Q: The target is a tail assembly chaperone from an unclassified Mesorhizobium, or possibly one domain of it.

Target sequence: MKFVLTKEYRYWWPVKIERPDPVNPGKWQVQSYMHEFVGVSEDEAKALNKEIEALSTAEEKRAHEHDLLIKASRNWRDVIDDDKNAVEFTEELLRQALQDTWYRVGLYNAYASSLASPAARKGN

Starting minibinder: MSKEEKYKKAEKLRQEMKAKGVSEKDVEFAYNVMKEAIESNDEDDDGIFNQVVLVYTLFIKFTLPQ

Backbone model:
Amino acid sequence: MKFVLTKEYRYWWPVKIERPDPVNPGKWQVQSYMHEFVGVSEDEAKALNKEIEALSTAEEKRAHEHDLLIKASRNWRDVIDDDKNAVEFTEELLRQALQDTWYRVGLYNAYASSLASPAARKGN
Amino acid sequence: MSKEEKYKKAEKLRQEMKAKGVSEKDVEFAYNVMKEAIESNDEDDDGIFNQVVLVYTLFIKFTLPQ
Repeated sequence: MKFVLTKEYRYWWPVKIERPDPVNPGKWQVQSYMHEFVGVSEDEAKALNKEIEALSTAEEKRAHEHDLLIKASRNWRDVIDDDKNAVEFTEELLRQALQDTWYRVGLYNAYASSLASPAARKGN
Repeated sequence: MSKEEKYKKAEKLRQEMKAKGVSEKDVEFAYNVMKEAIESNDEDDDGIFNQVVLVYTLFIKFTLPQ
């Protein structure tokens, strides 16, 4: 496949979330879904990190703590609520989900993997 | 940065994630991602490794111990 130059490169990537299994005590379960990331250049990521580091209070830093992942995210699919209804992607729901440490670890791992993965660097 | 220096930095982040209470499976996943970034790039191309390290540095910075 030929190289495609685009202003905003979007790609779907699997996210796996490991959390305690509420049905089987002492065991973990894996939940998964597909997340749509957008390419963020190294320069953009560095600029964002500098902005966060320039904040003077812990309160200001907390307001911006996940800005990289918010900037890198555009959509998701296979996300359901307790009634098994599809949940539409919004930035607000992503910020709420990121308050859950198990989800946060899962999403950070997925994003880092998408940047480093041999499959992603190979293209197809 | 040399591969040795990159591995030292990856090991430091691995230990910091453990200190935050991240599960062993998730910590090892993160370490393997950093290893892929080290091994998949040319010796003088730090770009992907630096981005991956930034991702985990931000995770550590804003995650309270579990």

How does the binder sit?

A: Its third helix lies across target helices bearing Asn49, Leu68 and Tyr108, while its second runs along the target's Asn109 to Ser113. All structures and affinity effects here come from modeling, without experimental testing. Below, changed residues are the binder's, and the partners they touch are the target's.

Q: In the third helix, Leu54 touches Ala45 and Asn49, Val55 touches Tyr108 and Tyr111, and Tyr56 hydrogen-bonds to Asn109. What does Leu54Arg/Val55Leu/Tyr56Asp do?

A: It brings a large predicted loss, with no reliable placement on the target. Putting two charges into a largely nonpolar face may be responsible.

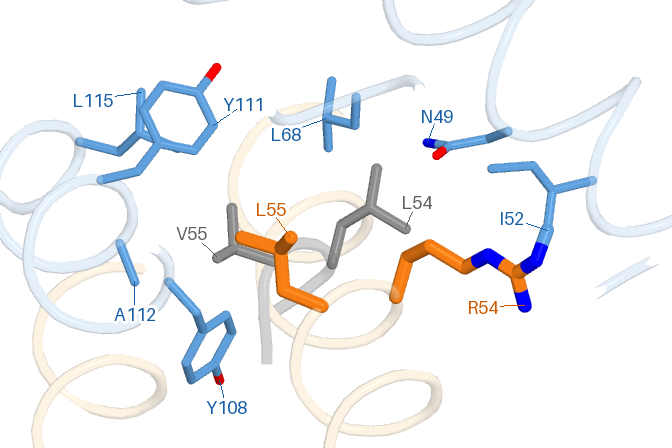
Val55Leu and Leu54Arg near target Asn49 and Tyr111, with old side chains gray, new ones orange and target residues blue. Here and below, any dashes link polar atoms that lie close in one sampled model; the description keeps to bonds found in a majority of the models.

Q: What about Asp46Ser/Tyr56Phe/Leu58Arg/Phe62Ala? Asp46 has no lasting partner, Tyr56 meets Asn109 and Ala112, Leu58 touches Leu68, and Phe62 touches the target's Lys61 and Glu65.

A: This is expected to enhance affinity and becomes the working design. Arg58 adds a hydrogen bond to Asn49 and a salt bridge to Glu53, while Phe56 keeps Ala112 and Ala62 keeps Glu65. Arginine plausibly suits this mixed polar and greasy patch, though no change is isolated.

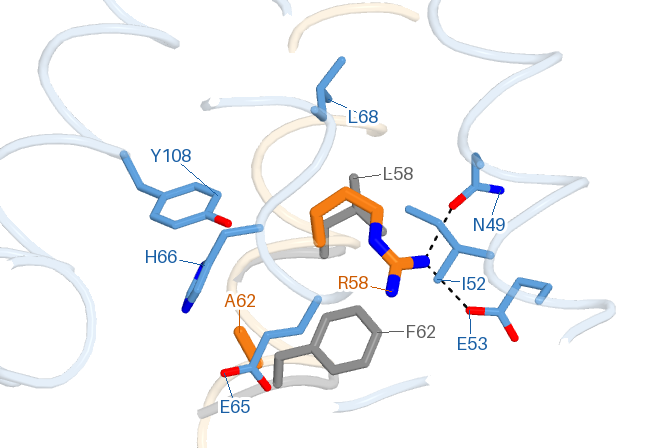
Leu58Arg and Phe62Ala near target Asn49, Glu53 and Glu65.

Q: Next is Gly47Asn/Leu54Lys/Val55Ile/Arg58His. Gly47 grazes Glu42, and the others contact Ala45, Tyr111 and Glu53, respectively.

A: Predicted affinity falls sharply, and no dependable pose emerges. Histidine is probably too short to replace arginine's links.

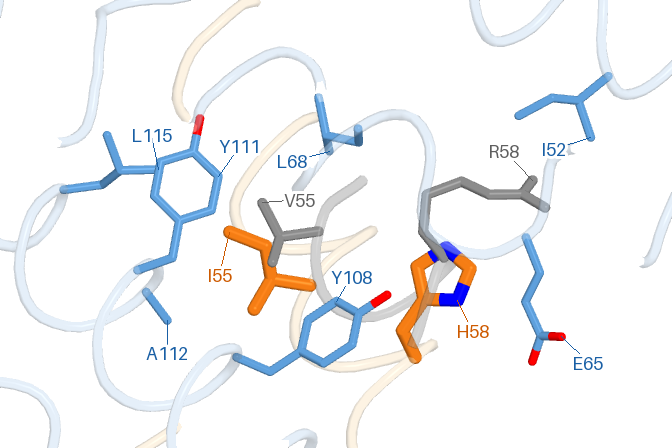
Val55Ile and Arg58His near target Leu68 and Tyr111.

Q: And Phe29Tyr/Glu36Leu/Val55Ala/Arg58Lys? In the second helix, Phe29 touches Asn109 and Glu36 has no steady partner; Val55 meets Tyr111, and Arg58 bridges to Glu53.

A: The predicted loss is large, with the pose unresolved. Lysine keeps the charge but lacks arginine's broad hydrogen-bonding tip, which may matter.

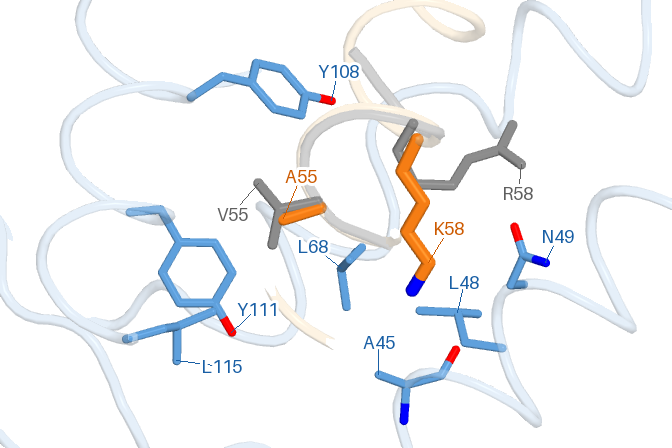
Arg58Lys and Val55Ala, overlaid on the earlier pose, near target Asn49 and Tyr111.

Q: Ala37 skims Ala116, Gln51 rests on Glu42, and Ala62 on Glu65. How does Ala37Ser/Gln51Ala/Ala62Lys fare?

A: It is expected to reduce affinity greatly, leaving the binder's position uncertain. Shortening residue 51 may remove useful packing.

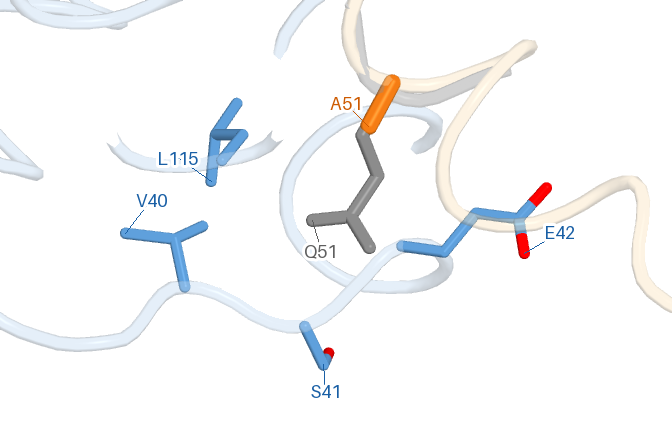
Gln51Ala, overlaid on the earlier pose, near target Glu42 and Leu115.

Q: Gly47 and Gln51 lie by Glu42, and Met can replace Phe59, which touches Arg104, Val105 and Tyr108. What follows from Gly47Val/Gln51Leu/Phe59Met?

A: A predicted gain makes this the working design. Leu51 stays on Glu42, Met59 keeps only Tyr108, and binder Asn50 and Leu54 pick up Glu42 and Leu68, respectively. The helix may seat better as a whole.

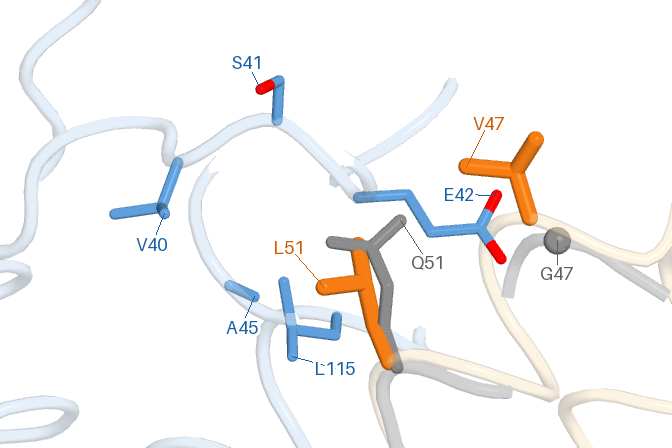
Gln51Leu and Gly47Val near target Glu42 and Ala45.

Q: Consider Lys25Tyr/Ser40Tyr/Asn50Lys/Met59Gln. Lys25 pairs with Glu18, Ser40 hydrogen-bonds to Arg121, Asn50 to Glu42, and Met59 leans on Tyr108.

A: A large predicted loss results. Lys50 gains a salt bridge to Glu42, but the Glu18 bridge and Arg121 bonds vanish. Gln59 still meets Tyr108, where a polar amide may fit less well.

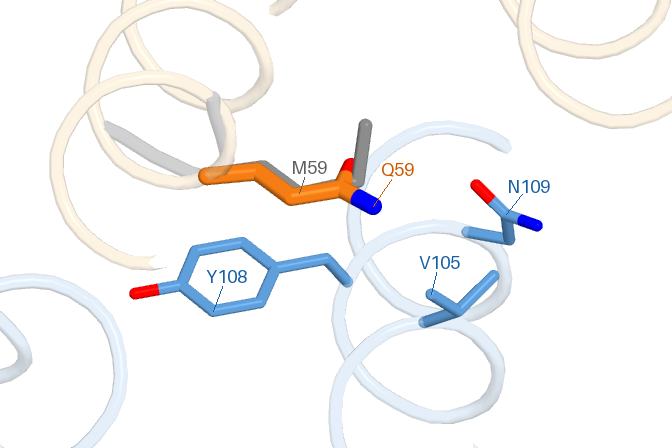
Met59Gln near target Val105 and Tyr108.

Q: What of Leu54Gln/Arg58Leu/Lys61Leu/Thr63Leu? Leu54 touches Ala45, Asn49 and Leu68, Arg58 and binder Lys61 pair with Glu53, and Thr63 brushes Arg104.

A: Expected affinity drops steeply. Gln54 and Leu58 reach Ile52, and Leu63 reaches Val105, but this packing apparently cannot replace both Glu53 salt bridges and Leu54's contacts.

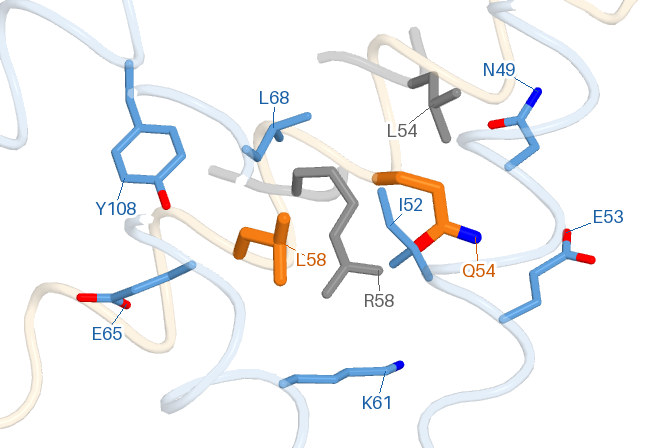
Arg58Leu and Leu54Gln near target Ile52 and Glu53.

Q: Ala37 skims Ala116, Ser40 bonds to Arg121, and Val55 sits on Tyr111 and Ala112. Does Ala37Ile/Ser40Thr/Val55Ser matter?

A: Predicted affinity is about level, so the working design stays. Ile37 settles on Ala116, Thr40 loses Arg121, and Ser55 keeps Tyr111. Gains and losses may cancel.

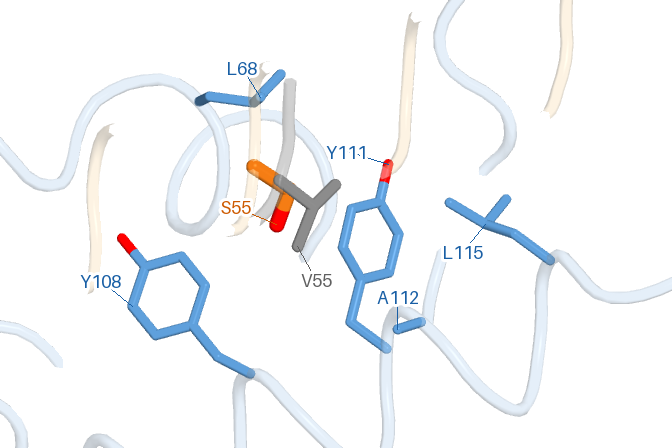
Val55Ser near target Tyr111 and Ala112.

Q: And Ser40Thr/Val47Gly/Val55Thr/Arg58Phe? These positions currently meet Arg121, Glu42 (faintly), Tyr111 and Glu53, respectively.

A: The variant is expected to reduce affinity substantially. Phe58 contacts Ile52, Glu65, Leu68 and Tyr108, yet cannot bond to Asn49 or Glu53, a likely cost. Glycine may also loosen the helix.

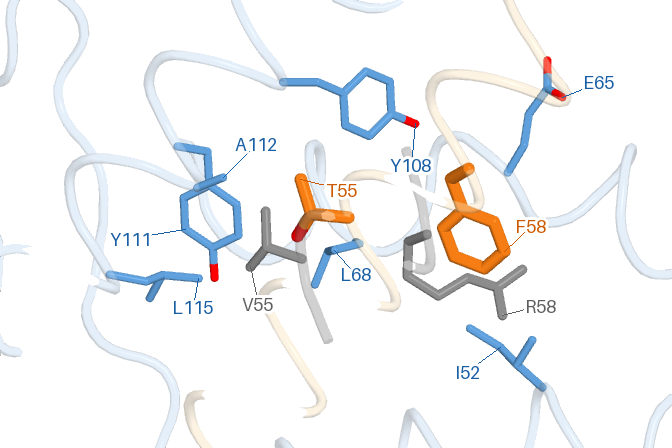
Arg58Phe and Val55Thr near target Leu68 and Tyr108.

Q: Loop residue Asn41 barely reaches Arg121, Val47 grazes Glu42, and Arg58 and binder Lys61 share Glu53. What does Asn41Thr/Val47Gly/Arg58Phe/Lys61Glu give?

A: It gives a large predicted loss. Thr41 touches Arg121 and Gly47 makes backbone hydrogen bonds, but both Glu53 bridges disappear. Glu61 finds no steady partner, perhaps repelled by that acid.

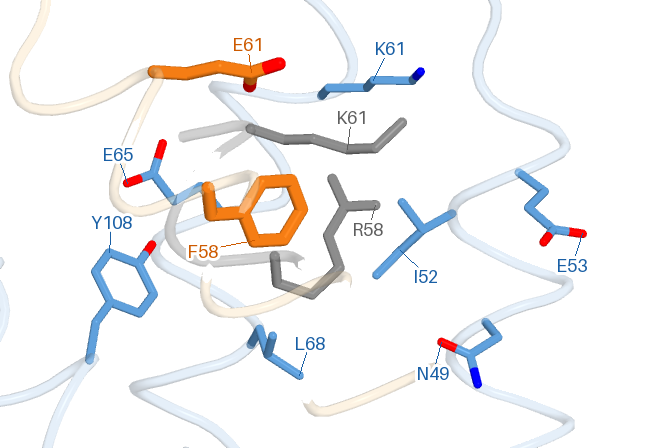
Arg58Phe and Lys61Glu near target Glu53 and Glu65.

Q: How about Glu36Lys/Ser40Thr/Asn41Ser/Thr63Val? Glu36 now touches Ala116 and Pro118, Ser40 and Asn41 meet Arg121, and Thr63 brushes Arg104.

A: Little change in affinity is predicted, and nothing carries forward. Lys36 keeps Pro118, and Thr40 rests against Arg121 without hydrogen bonds, suggesting those bonds are dispensable.

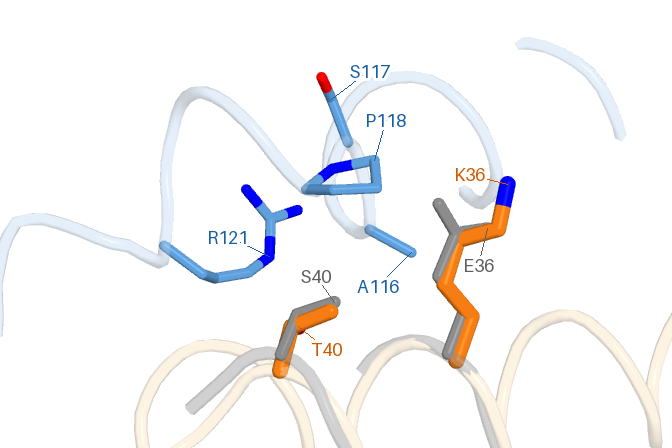
Glu36Lys and Ser40Thr near target Pro118 and Arg121.

Q: Glu36 touches Pro118, Leu54 spans Ala45 to Leu68, and binder Lys61 pairs with Glu53. What happens with Glu36Lys/Leu54Arg/Lys61Glu?

A: The predicted loss is large. Arg54 bonds to Asn49 and Glu53 but gives up Ala45 and Leu68, while Glu61 loses its partner. Since Lys36 was tolerated earlier, positions 54 and 61 are the likelier causes.

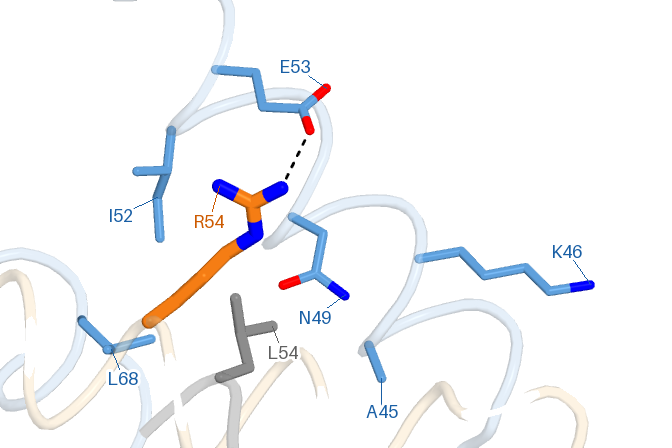
Leu54Arg near target Asn49 and Glu53.

Q: Take Lys25Tyr/Leu51Phe/Val55Ile/Arg58Ala, whose old residues contact Glu18, Glu42, Tyr111 and Glu53, respectively.

A: This is expected to reduce affinity. Phe51 and Ile55 pack more broadly, both reaching Leu115, but Ala58 keeps only Tyr108. The extra packing may only partly offset the missing polar links.

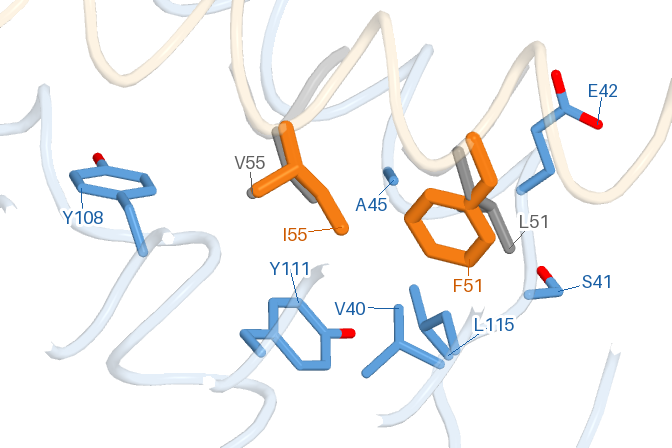
Leu51Phe and Val55Ile near target Tyr111 and Leu115.

Q: And Lys25Ala/Phe29Ile/Asn50Lys/Val55Thr? Lys25 pairs with Glu18, Phe29 touches Asn109, Asn50 bonds to Glu42, and Val55 meets Tyr111 and Ala112.

A: Predicted affinity holds roughly steady, leaving the working design in place. Ile29 and Thr55 keep Asn109 and Tyr111, and Lys50 forms a salt bridge with Glu42, perhaps compensating for the one lost at Glu18.

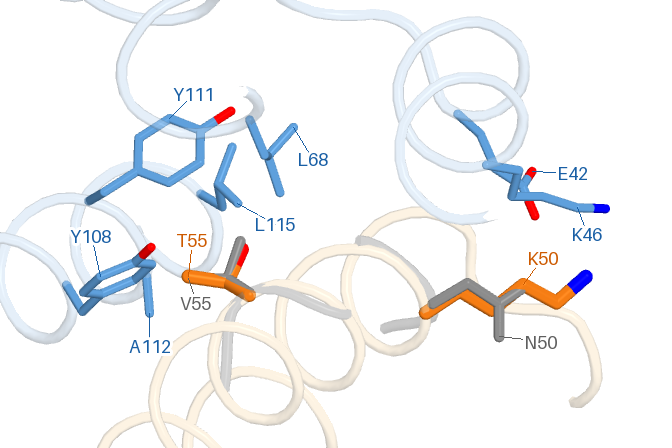
Val55Thr and Asn50Lys near target Tyr111 and Glu42.

Q: Leu54 touches Ala45, Asn49 and Leu68, binder Lys61 pairs with Glu53, and Thr63 brushes Arg104. What does Leu54Tyr/Lys61Pro/Thr63Tyr do?

A: It is expected to reduce affinity markedly. Tyr54 shifts to Lys46, and Tyr63 meets Val105. Pro61 gives up the salt bridge and probably distorts the helix.

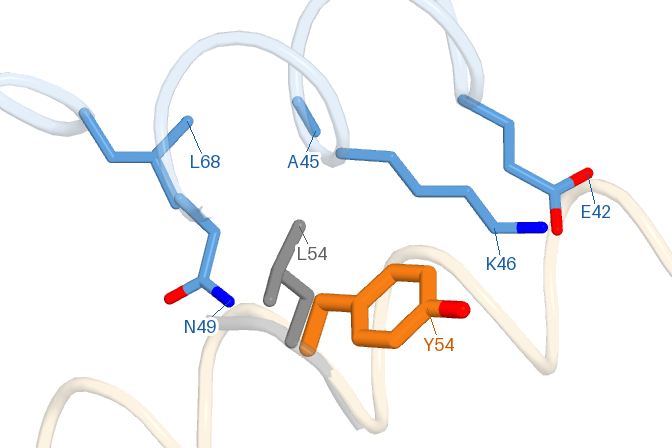
Leu54Tyr near target Lys46 and Asn49.

Q: Which design comes out best?

A: The working design carrying Asp46Ser/Gly47Val/Gln51Leu/Tyr56Phe/Leu58Arg/Phe59Met/Phe62Ala, a predicted gain over the start with a confidently modeled interface.

Final sequence: MSKEEKYKKAEKLRQEMKAKGVSEKDVEFAYNVMKEAIESNDEDDSVIFNLVVLVFTRMIKATLPQ

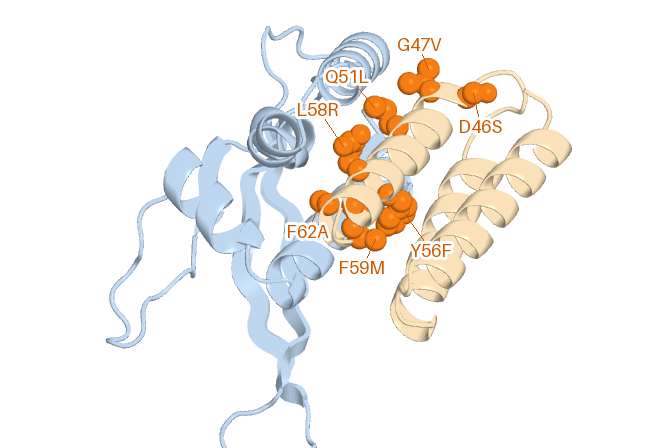
The final complex, with the target pale blue, the binder pale orange and side chains differing from the start as orange spheres.

Q: What does this target want from a binder?

A: The predictions favor a third helix with arginine at 58 for the target's Asn49 and Glu53, lysine at 61 for Glu53, and leucine at 54 against Ala45 and Leu68. Later replacements at these positions all accompany predicted losses, though always alongside other changes. Nonpolar residues at binder positions 51, 56 and 59 suit the target's Glu42, Ala112 and Tyr108, respectively. Binder position 55 can accept valine, serine or threonine against the target's Tyr111, and the second helix tolerates some variation at 25, 29, 36 and 40. The predictions argue against charged, polar or aromatic residues at 54, an acid or proline at 61, and trading Arg58's polar links for packing alone.